Scientist: The target is an HPt domain-containing protein from Ferruginibacter, possibly just one domain of it, and the binder is a nanobody.

Target: MYEAPITIDLSYLYSLTGGDKTFEHMLLTSTVMEVDIMVSGLKAAWESEEPAGIRKYAHSLVSVSAIAGMQQVEGWSRIIDQDFADGKFHPELTELVDNIIASWPAAKSQLEAVIADATSEAGISD

Starting nanobody: QVQLQESGGGLVQAGGSLRLSCAASGSSYRILLGGWYRQAPGKQREFVAISSSVKTEYAGSVKGRFTISRDNAKNTVYLQMNSLEPEDTAVYYCNVVWGAGRYWGQGTQVTVSA

Predicted structure:
């Protein structure tokens, strides 16, 4: 089911980078890659009904989504990580997990656009 | 609490080598970015090297001579500095993004004598 796009607020990320354009580019690119990995891992763990995997990826998503400025994903991930820590599979988490997974493609595209603009401004080459 | 332990600095003659280490402790998260900056007397702090899981970047002045690496099992970032020159003399600062925070080491002095 398609979810409405989440809001991305990069003010925290920019507070970490402090105007250092090389650091900013590295942080943005690495954060996008890590979220991509964590969302894929969460999806796989959910499909396998593996509680440890579900919590592992939700735990990791808390920090990387905070850096990425995805407060809604951070919040959903925190609930999974903290409020359902009994080692059991919780089907009632379906909405939270679906929200995280469904929101990422559009959020990724937004972050990739930010990266493209930062690359042009910084003059960074591979 | 997150703590960074830097080591490996010191005095070396030009042409020599040093290996800096920066070990992070106090969290279950992995290092997202690990890097090194340096500050020579009377100068602004400058970028040296930075590494993530997907990319490594170097300042032009050190490319080919310095190598950044990581040991994720030990939460440690390394800087191998070869072919050192007097112009490399500076306080070197480890910098990591770990969990949702950015942390700096205390600095380690590297002095390269002619």
């Amino acid at each position: 089911m398609y979810e409405a796009p989440i809001t991305i607020d990069l003010s925290y990320l920019y507070s970490l980078t402090g105007g250092d354009k090389t650091f900013e580019h590295m942080l943005l690119t690495s954060t996008v890659m890590e979220v991509d990995i964590m969302v894929s891992g969460l999806k796989a763990a959910w499909e396998s009904e593996e509680p440890a995997g579900i919590r592992k990826y939700a735990h990791s998503l808390v920090s990387v989504s905070a850096i990425a400025g995805m407060q809604q994903v951070e919040g959903w991930s925190r609930i999974i990580d903290q409020d359902f820590a009994d080692g059991k599979f919780h089907p009632e988490l379906t909405e939270l997990v679906d929200n995280i997974i469904a929101s990422w493609p559009a959020a990724k595209s937004q972050l990739e656009a930010v990266i493209a603009d930062a690359t042009s401004e910084a003059g960074i080459s591979d | 609490q997150v703590q960074l332990q830097e080591s490996g600095g010191g005095l070396v003659q030009a042409g020599g080598s040093l290996r800096l280490s920066c070990a992070a402790s106090g969290s279950s998260y992995r290092i997202l970015l690990g890097g090194w900056y340096r500050q020579a007397p009377g100068k602004q702090r400058e970028f040296v090297a930075i590494s993530s899981s997907v990319k490594t970047e170097y300042a032009g002045s050190v490319k080919g001579r310095f190598t950044i690496s990581r040991d994720n099992a030990k939460n440690t970032v390394y800087l191998q500095m070869n072919s050192l020159e007097p112009e490399d003399t500076a306080v070197y600062y480890c910098n990591v993004v770990w969990g949702a925070g950015r942390y700096w080491g205390q600095g380690t002095q590297v002095t390269v004598s002619a």

Where is the site?

Colleague: On a mostly helical surface, where target Phe23, Met26 and Leu27 form a hydrophobic patch flanked by acidic Asp20 and Glu34. Numbering is sequential along each chain, not by an antibody scheme. Every structure and outcome here is computed, not measured.

Scientist: The first candidate is Y29S/G99D. Binder Tyr29, in CDR1, rests against target His59 and Ser63, while Gly99, in CDR3, grazes Ser63 and Ile67. Does this make a better binder?

Colleague: No, it's predicted to be no different, so the start remains the working design. Ser29 finds no lasting partner, Asp99 only brushes Ser63, and binder Ser28 loses its hydrogen bond to His59. That edge seems to contribute little.

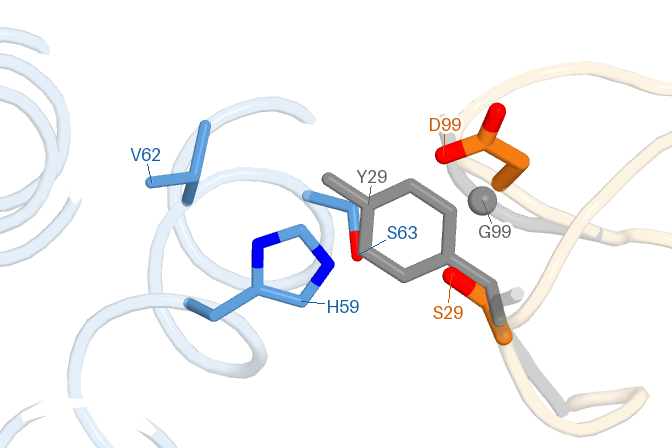
Y29S/G99D near target His59 and Ser63, with old side chains gray, new ones orange and target residues blue. Only one of the repeated predictions is pictured each time, with dashes for its possible hydrogen bonds; the description keeps to bonds found in a majority of the models.

Scientist: Binder Ser53, in CDR2, hydrogen-bonds to target Glu34. True or false: with S53R, binding weakens.

Colleague: False; predicted binding improves, and this becomes the working design. Arg53 forms a salt bridge with Glu34 and lies against target Ile37. Its positive charge and longer reach probably both help.

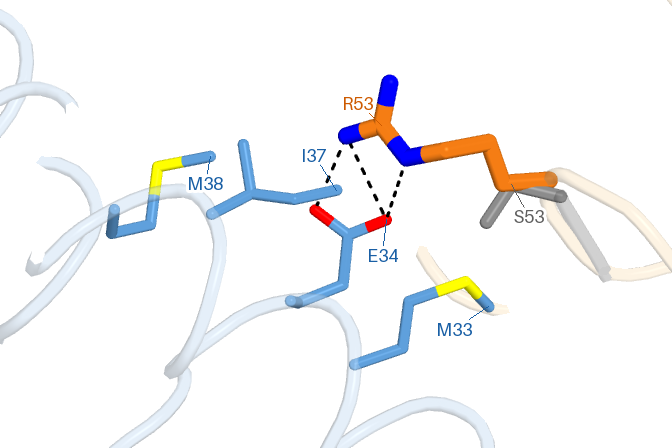
S53R with target Met33, Glu34 and Ile37.

Scientist: Binder Leu32 in CDR1 contacts target Ser30 and Glu34. In CDR2, Ile50 meets Phe23 and Met26, and Glu57 meets Met26. What's L32E/I50L/E57N likely to do to binding?

Colleague: Likely diminish it greatly, so it's dropped. Leu50 and Asn57 keep those partners, but Glu32 disengages, the nanobody shifts and Arg53 leaves Ile37. Repulsion between Glu32 and Glu34 is plausible, though not isolated.

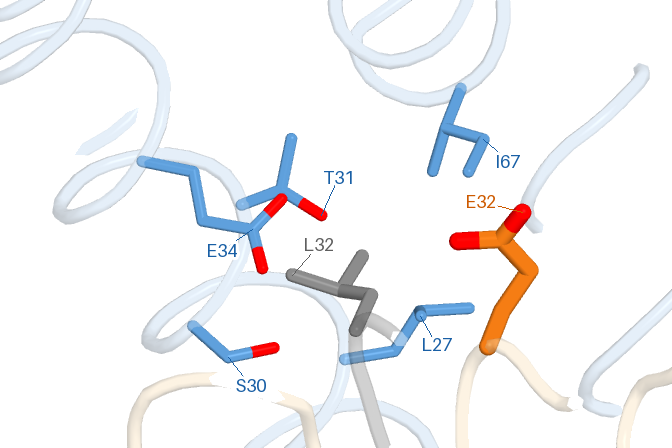
L32E with target Leu27, Ser30 and Glu34.

Scientist: Binder Leu33 in CDR1 covers the hydrophobic patch, and Gly99 skims Ser63 and Ile67. Arg102 in CDR3 lies against target Leu16 and Phe23, hydrogen-bonding to Leu16's backbone. Does L33M/G99S/R102N improve binding?

Colleague: No, it's predicted to be far worse and is discarded. The complex can't be modelled reliably, so there are no new contacts to interpret. Disturbing two well-connected residues together may be too much.

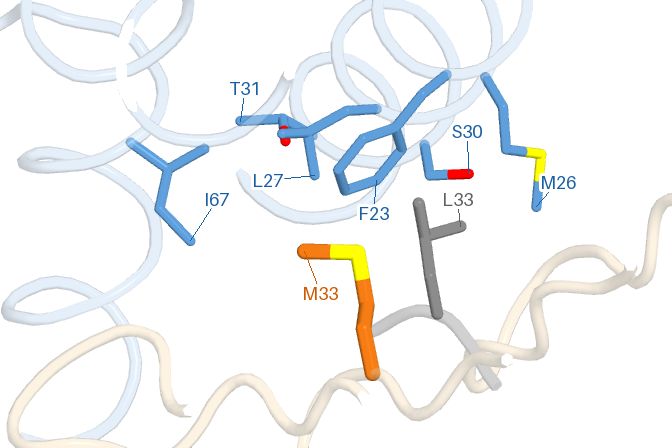
L33M with target Phe23, Met26 and Leu27.

Scientist: Binder Glu57 leans on target Met26. True or false: E57T weakens binding.

Colleague: False; it's expected to bind just as well, and the working design stands. Thr57 only brushes target Thr22 and Met26, suggesting the glutamate is dispensable.

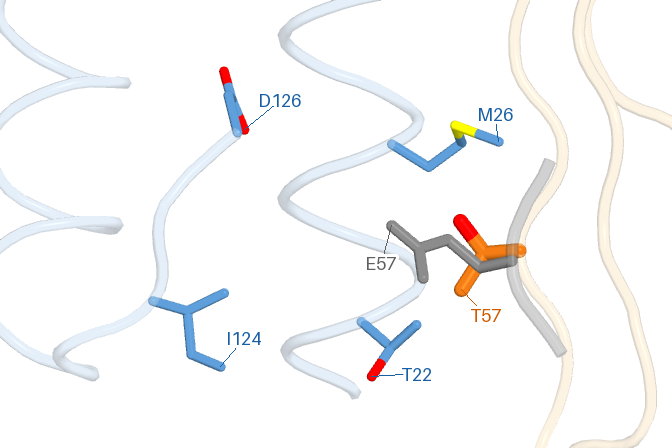
E57T with target Thr22 and Met26.

Scientist: Binder Ser28 in CDR1 hydrogen-bonds to target His59, Gly99 grazes Ser63 and Ile67, and the backbone of Ala100 in CDR3 bonds to Tyr12. What's S28F/G99S/A100K likely to do?

Colleague: Likely weaken binding sharply, so it isn't kept. Phe28 has no stable partner and Lys100 hardly reaches Tyr12. Ser99 takes over the Tyr12 bond and meets Ser63, while Arg102 gains a salt bridge to target Asp20. The larger side chains may fit poorly, but the contacts don't explain so large a loss.

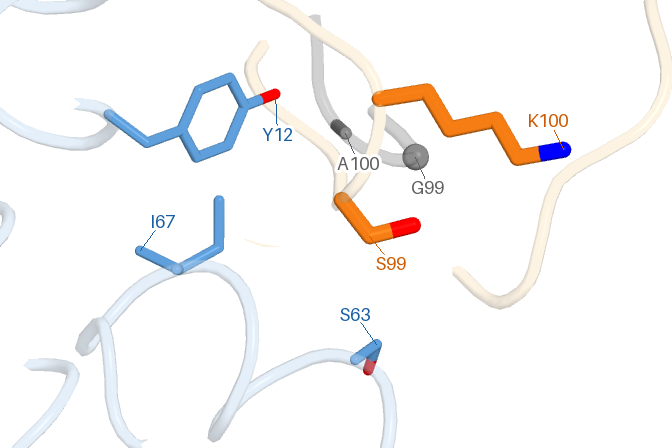
A100K and G99S near target Tyr12 and Ser63, with the old binder laid onto the new pose.

Scientist: Binder Tyr29 contacts His59 and Ser63, Arg53 holds Glu34 and Ile37, and Val97 in CDR3 meets Phe23 and Leu27. Does Y29F/R53S/V97I make a better binder?

Colleague: No, a worse one by prediction, and it's set aside. Phe29 and Ile97 keep the same partners, while Ser53 retains just a hydrogen bond to Glu34. Undoing the earlier gain at 53 is the likeliest cause.

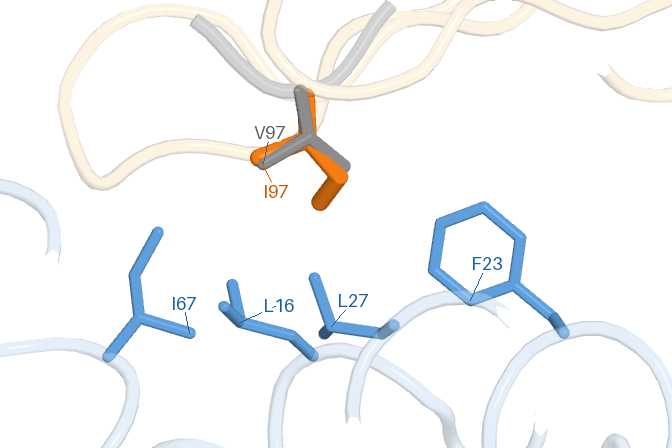
V97I with target Phe23 and Leu27.

Scientist: Binder Ser52 in CDR2 only skims target Met26 and Ser30. True or false: S52N weakens binding.

Colleague: False; modelled binding is about the same, so it isn't adopted. Asn52 hydrogen-bonds to Ser30 and fits against Met26 and Met33, and Ala100 meets Ser63. Extra contacts don't guarantee a gain.

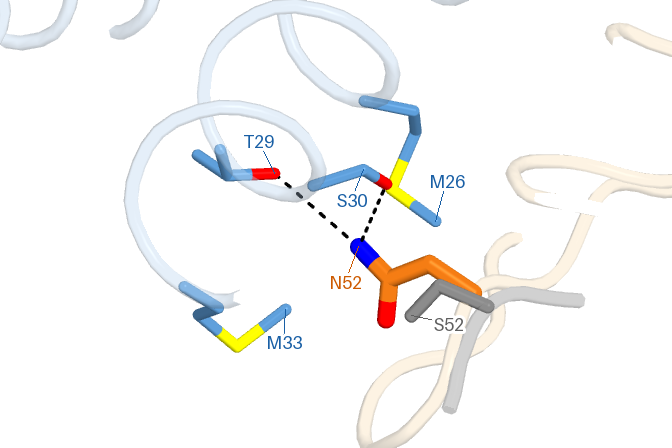
S52N with target Met26, Ser30 and Met33.

Scientist: Binder Leu33 covers the patch, and Gly101 in CDR3 grazes target Tyr12. What should L33I/G101S do?

Colleague: Likely nothing to binding, so the working design stays. Ile33 covers the same residues, probably because it's similarly sized and nonpolar, and Ser101 remains peripheral. Binder Val54 and Ala100 gain contact with Ser30 and Ser63 respectively, while Glu57 leaves Met26.

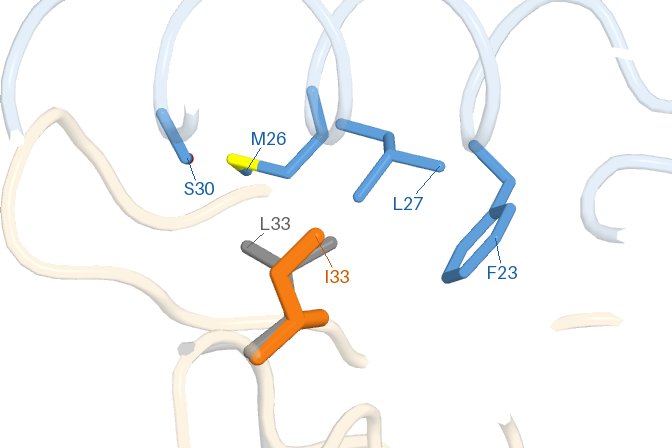
L33I with target Phe23, Met26 and Leu27.

Scientist: Binder Ile50 contacts Phe23 and Met26, Ser52 skims Met26 and Ser30, and Glu57 touches Met26. Does I50L/S52N/E57T improve binding?

Colleague: Yes, it's predicted to, and this is the new working design. Leu50 adds target Thr22, Asn52 bonds to Ser30 and meets Met26 and Met33, and Thr57 stays against Met26. Elsewhere, binder Leu32 reaches Leu27, while Ser28 and Tyr29 pull back from His59. S52N and E57T were each neutral alone, so either Leu50 or the combination probably improves the fit around Met26.

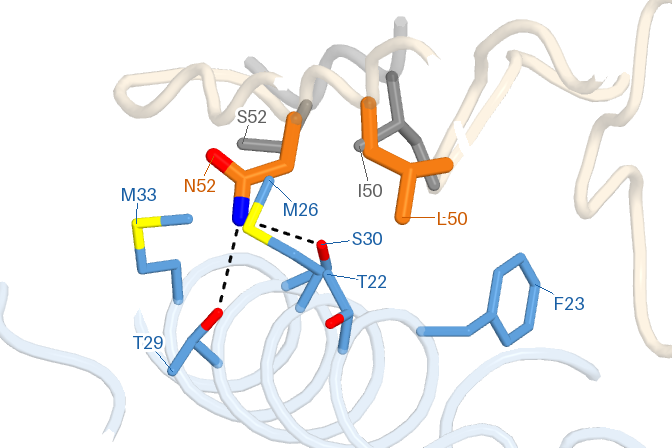
S52N and I50L with target Thr22, Met26 and Ser30.

Scientist: Binder Leu32 now contacts Leu27, Ser30 and Glu34. Arg102 holds Leu16 and Phe23 and pairs with Asp20. True or false: L32F/R102S weakens binding.

Colleague: True, it's predicted to bind far less well, and it's dropped. Phe32 additionally reaches target Thr31, Val64 and Ile67, and binder Arg30 pairs with Glu34. But Ser102 loses the salt bridge and backbone bond and scarcely reaches Leu16 or Phe23, which probably outweighs those gains.

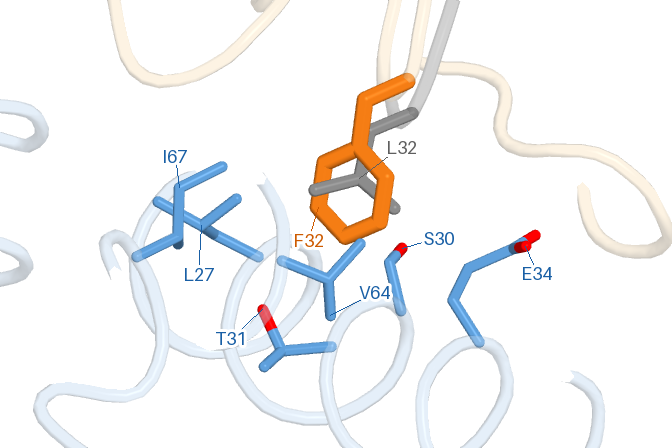
L32F with target Leu27, Thr31, Val64 and Ile67.

Scientist: Binder Gly101 grazes Tyr12. What's G101S alone likely to do?

Colleague: Likely leave binding unchanged, so glycine stays. Ser101 merely brushes target Tyr12 and Leu16, apparently too lightly to matter, and Asn52 loses Met33.

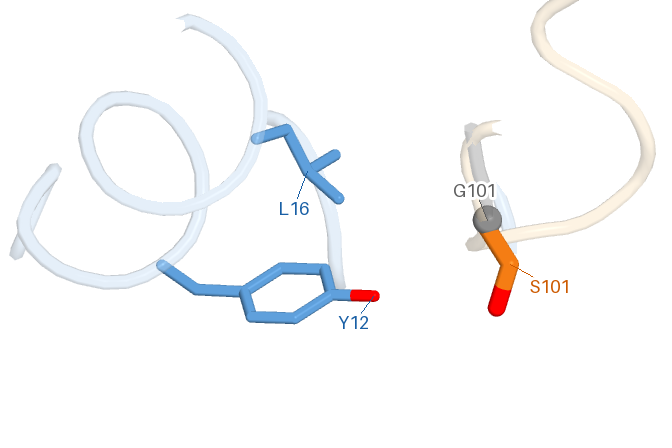
G101S with target Tyr12 and Leu16.

Scientist: Binder Leu33 sits on the patch, with Gly99 skimming Ser63 and Ile67. Does L33I/G99A make a better binder?

Colleague: No, the prediction is no different, and it isn't carried forward. Ile33 adds Ser30, Ala99 just brushes Ser63, Tyr29 regains His59 and Ala100's backbone bonds to Ser63. Binder Leu32, Asn52 and Lys55 lose Leu27, Met33 and Met26 respectively, so gains and losses may cancel.

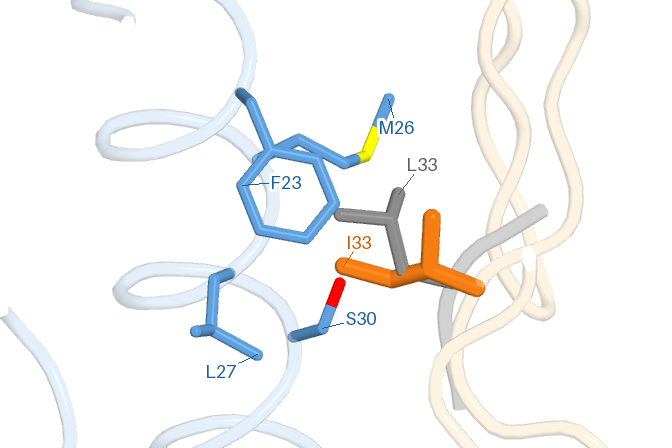
L33I with target Phe23, Met26, Leu27 and Ser30.

Scientist: Binder Lys55 in CDR2 touches target Met26 and forms a salt bridge with Asp126. True or false: K55N weakens binding.

Colleague: False; expected binding holds steady, and the working design is unchanged. Asn55 loses the bridge and only skims Met26. Asp126 ends the target chain and may be too mobile to offer much grip.

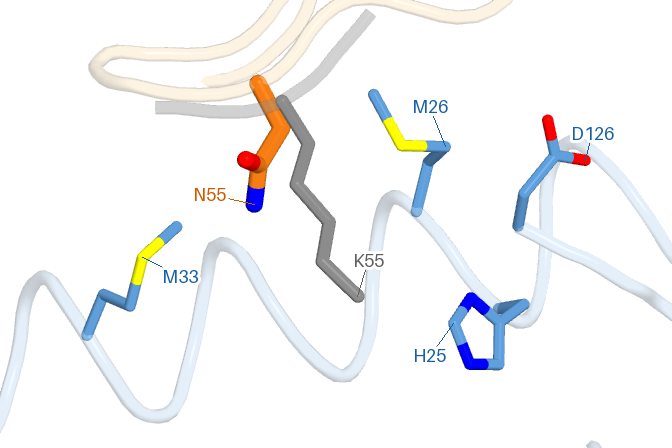
K55N with target Met26 and Asp126.

Scientist: Binder Leu32 contacts Leu27, Ser30 and Glu34, and Ser51 in CDR2 grazes Met26. What's L32F/S51V likely to do?

Colleague: Likely nothing to binding, so neither is kept. Phe32 adds Thr31 and Val64, while Val51 stays marginal. The ring seems tolerated, which points to R102S as the cause of the earlier loss with L32F.

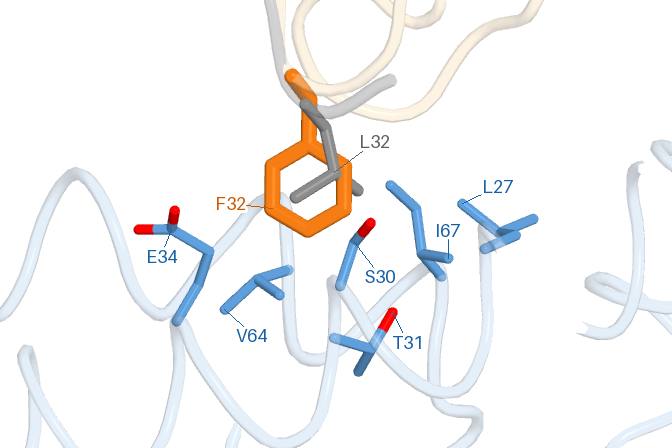
L32F with target Leu27, Thr31 and Val64.

Scientist: Binder Tyr29 now only brushes His59 and Ser63, and Leu33 covers the patch. Does Y29S/L33I improve binding?

Colleague: Yes, by prediction, and it becomes the working design. Ser29 has no lasting contact and Ile33 adds Ser30, while Leu32, Asn52 and Lys55 again lose Leu27, Met33 and Met26. Both substitutions appeared in neutral candidates, and the contacts don't explain why this pairing helps.

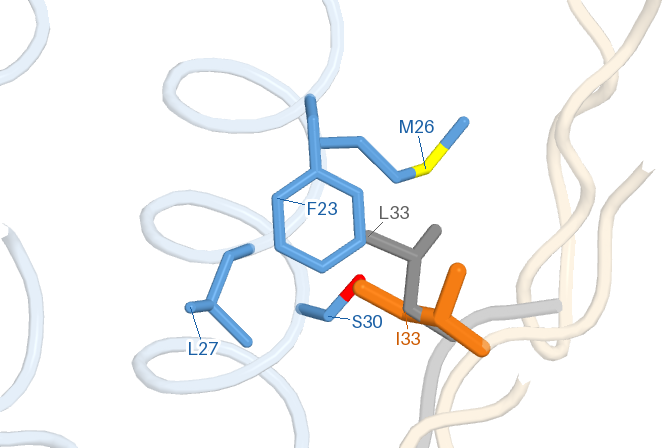
L33I with target Phe23, Met26, Leu27 and Ser30.

Scientist: Which design is best overall?

Colleague: That one, carrying Y29S/L33I/I50L/S52N/S53R/E57T. It's predicted to bind far better than the start, with a confidently modelled interface.

Its sequence: QVQLQESGGGLVQAGGSLRLSCAASGSSSRILIGGWYRQAPGKQREFVALSNRVKTTYAGSVKGRFTISRDNAKNTVYLQMNSLEPEDTAVYYCNVVWGAGRYWGQGTQVTVSA

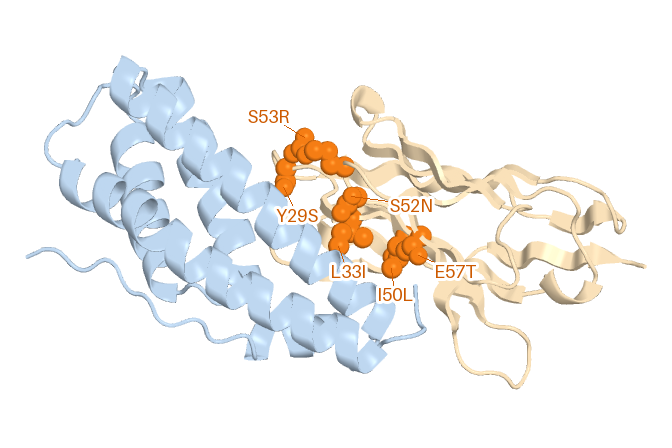
The final complex, with the target pale blue, the binder pale orange and side chains that differ from the start as orange spheres.

Scientist: So what does this target want from a binder?

Colleague: The predictions favor nonpolar side chains over target Phe23, Met26 and Leu27, supplied by binder Ile33, Leu50 and Val97. Framework Phe47 covers Thr22, Val54 meets Met33, and polar Asn52 bonds to Ser30.

They also favor arginines at the acidic flanks: binder Arg30 and Arg53 against Glu34, and Arg102 against Asp20, which also hydrogen-bonds to framework Tyr37. Position 32 appears to suit leucine or phenylalanine, and small Ala100 bonds to target Tyr12 through its backbone. Binder positions 29, 55, 57 and 101 look more forgiving.

They argue against shortening Arg53 or Arg102 and, more tentatively because those substitutions came in groups, against an acid at 32 or larger side chains at 28 and 100.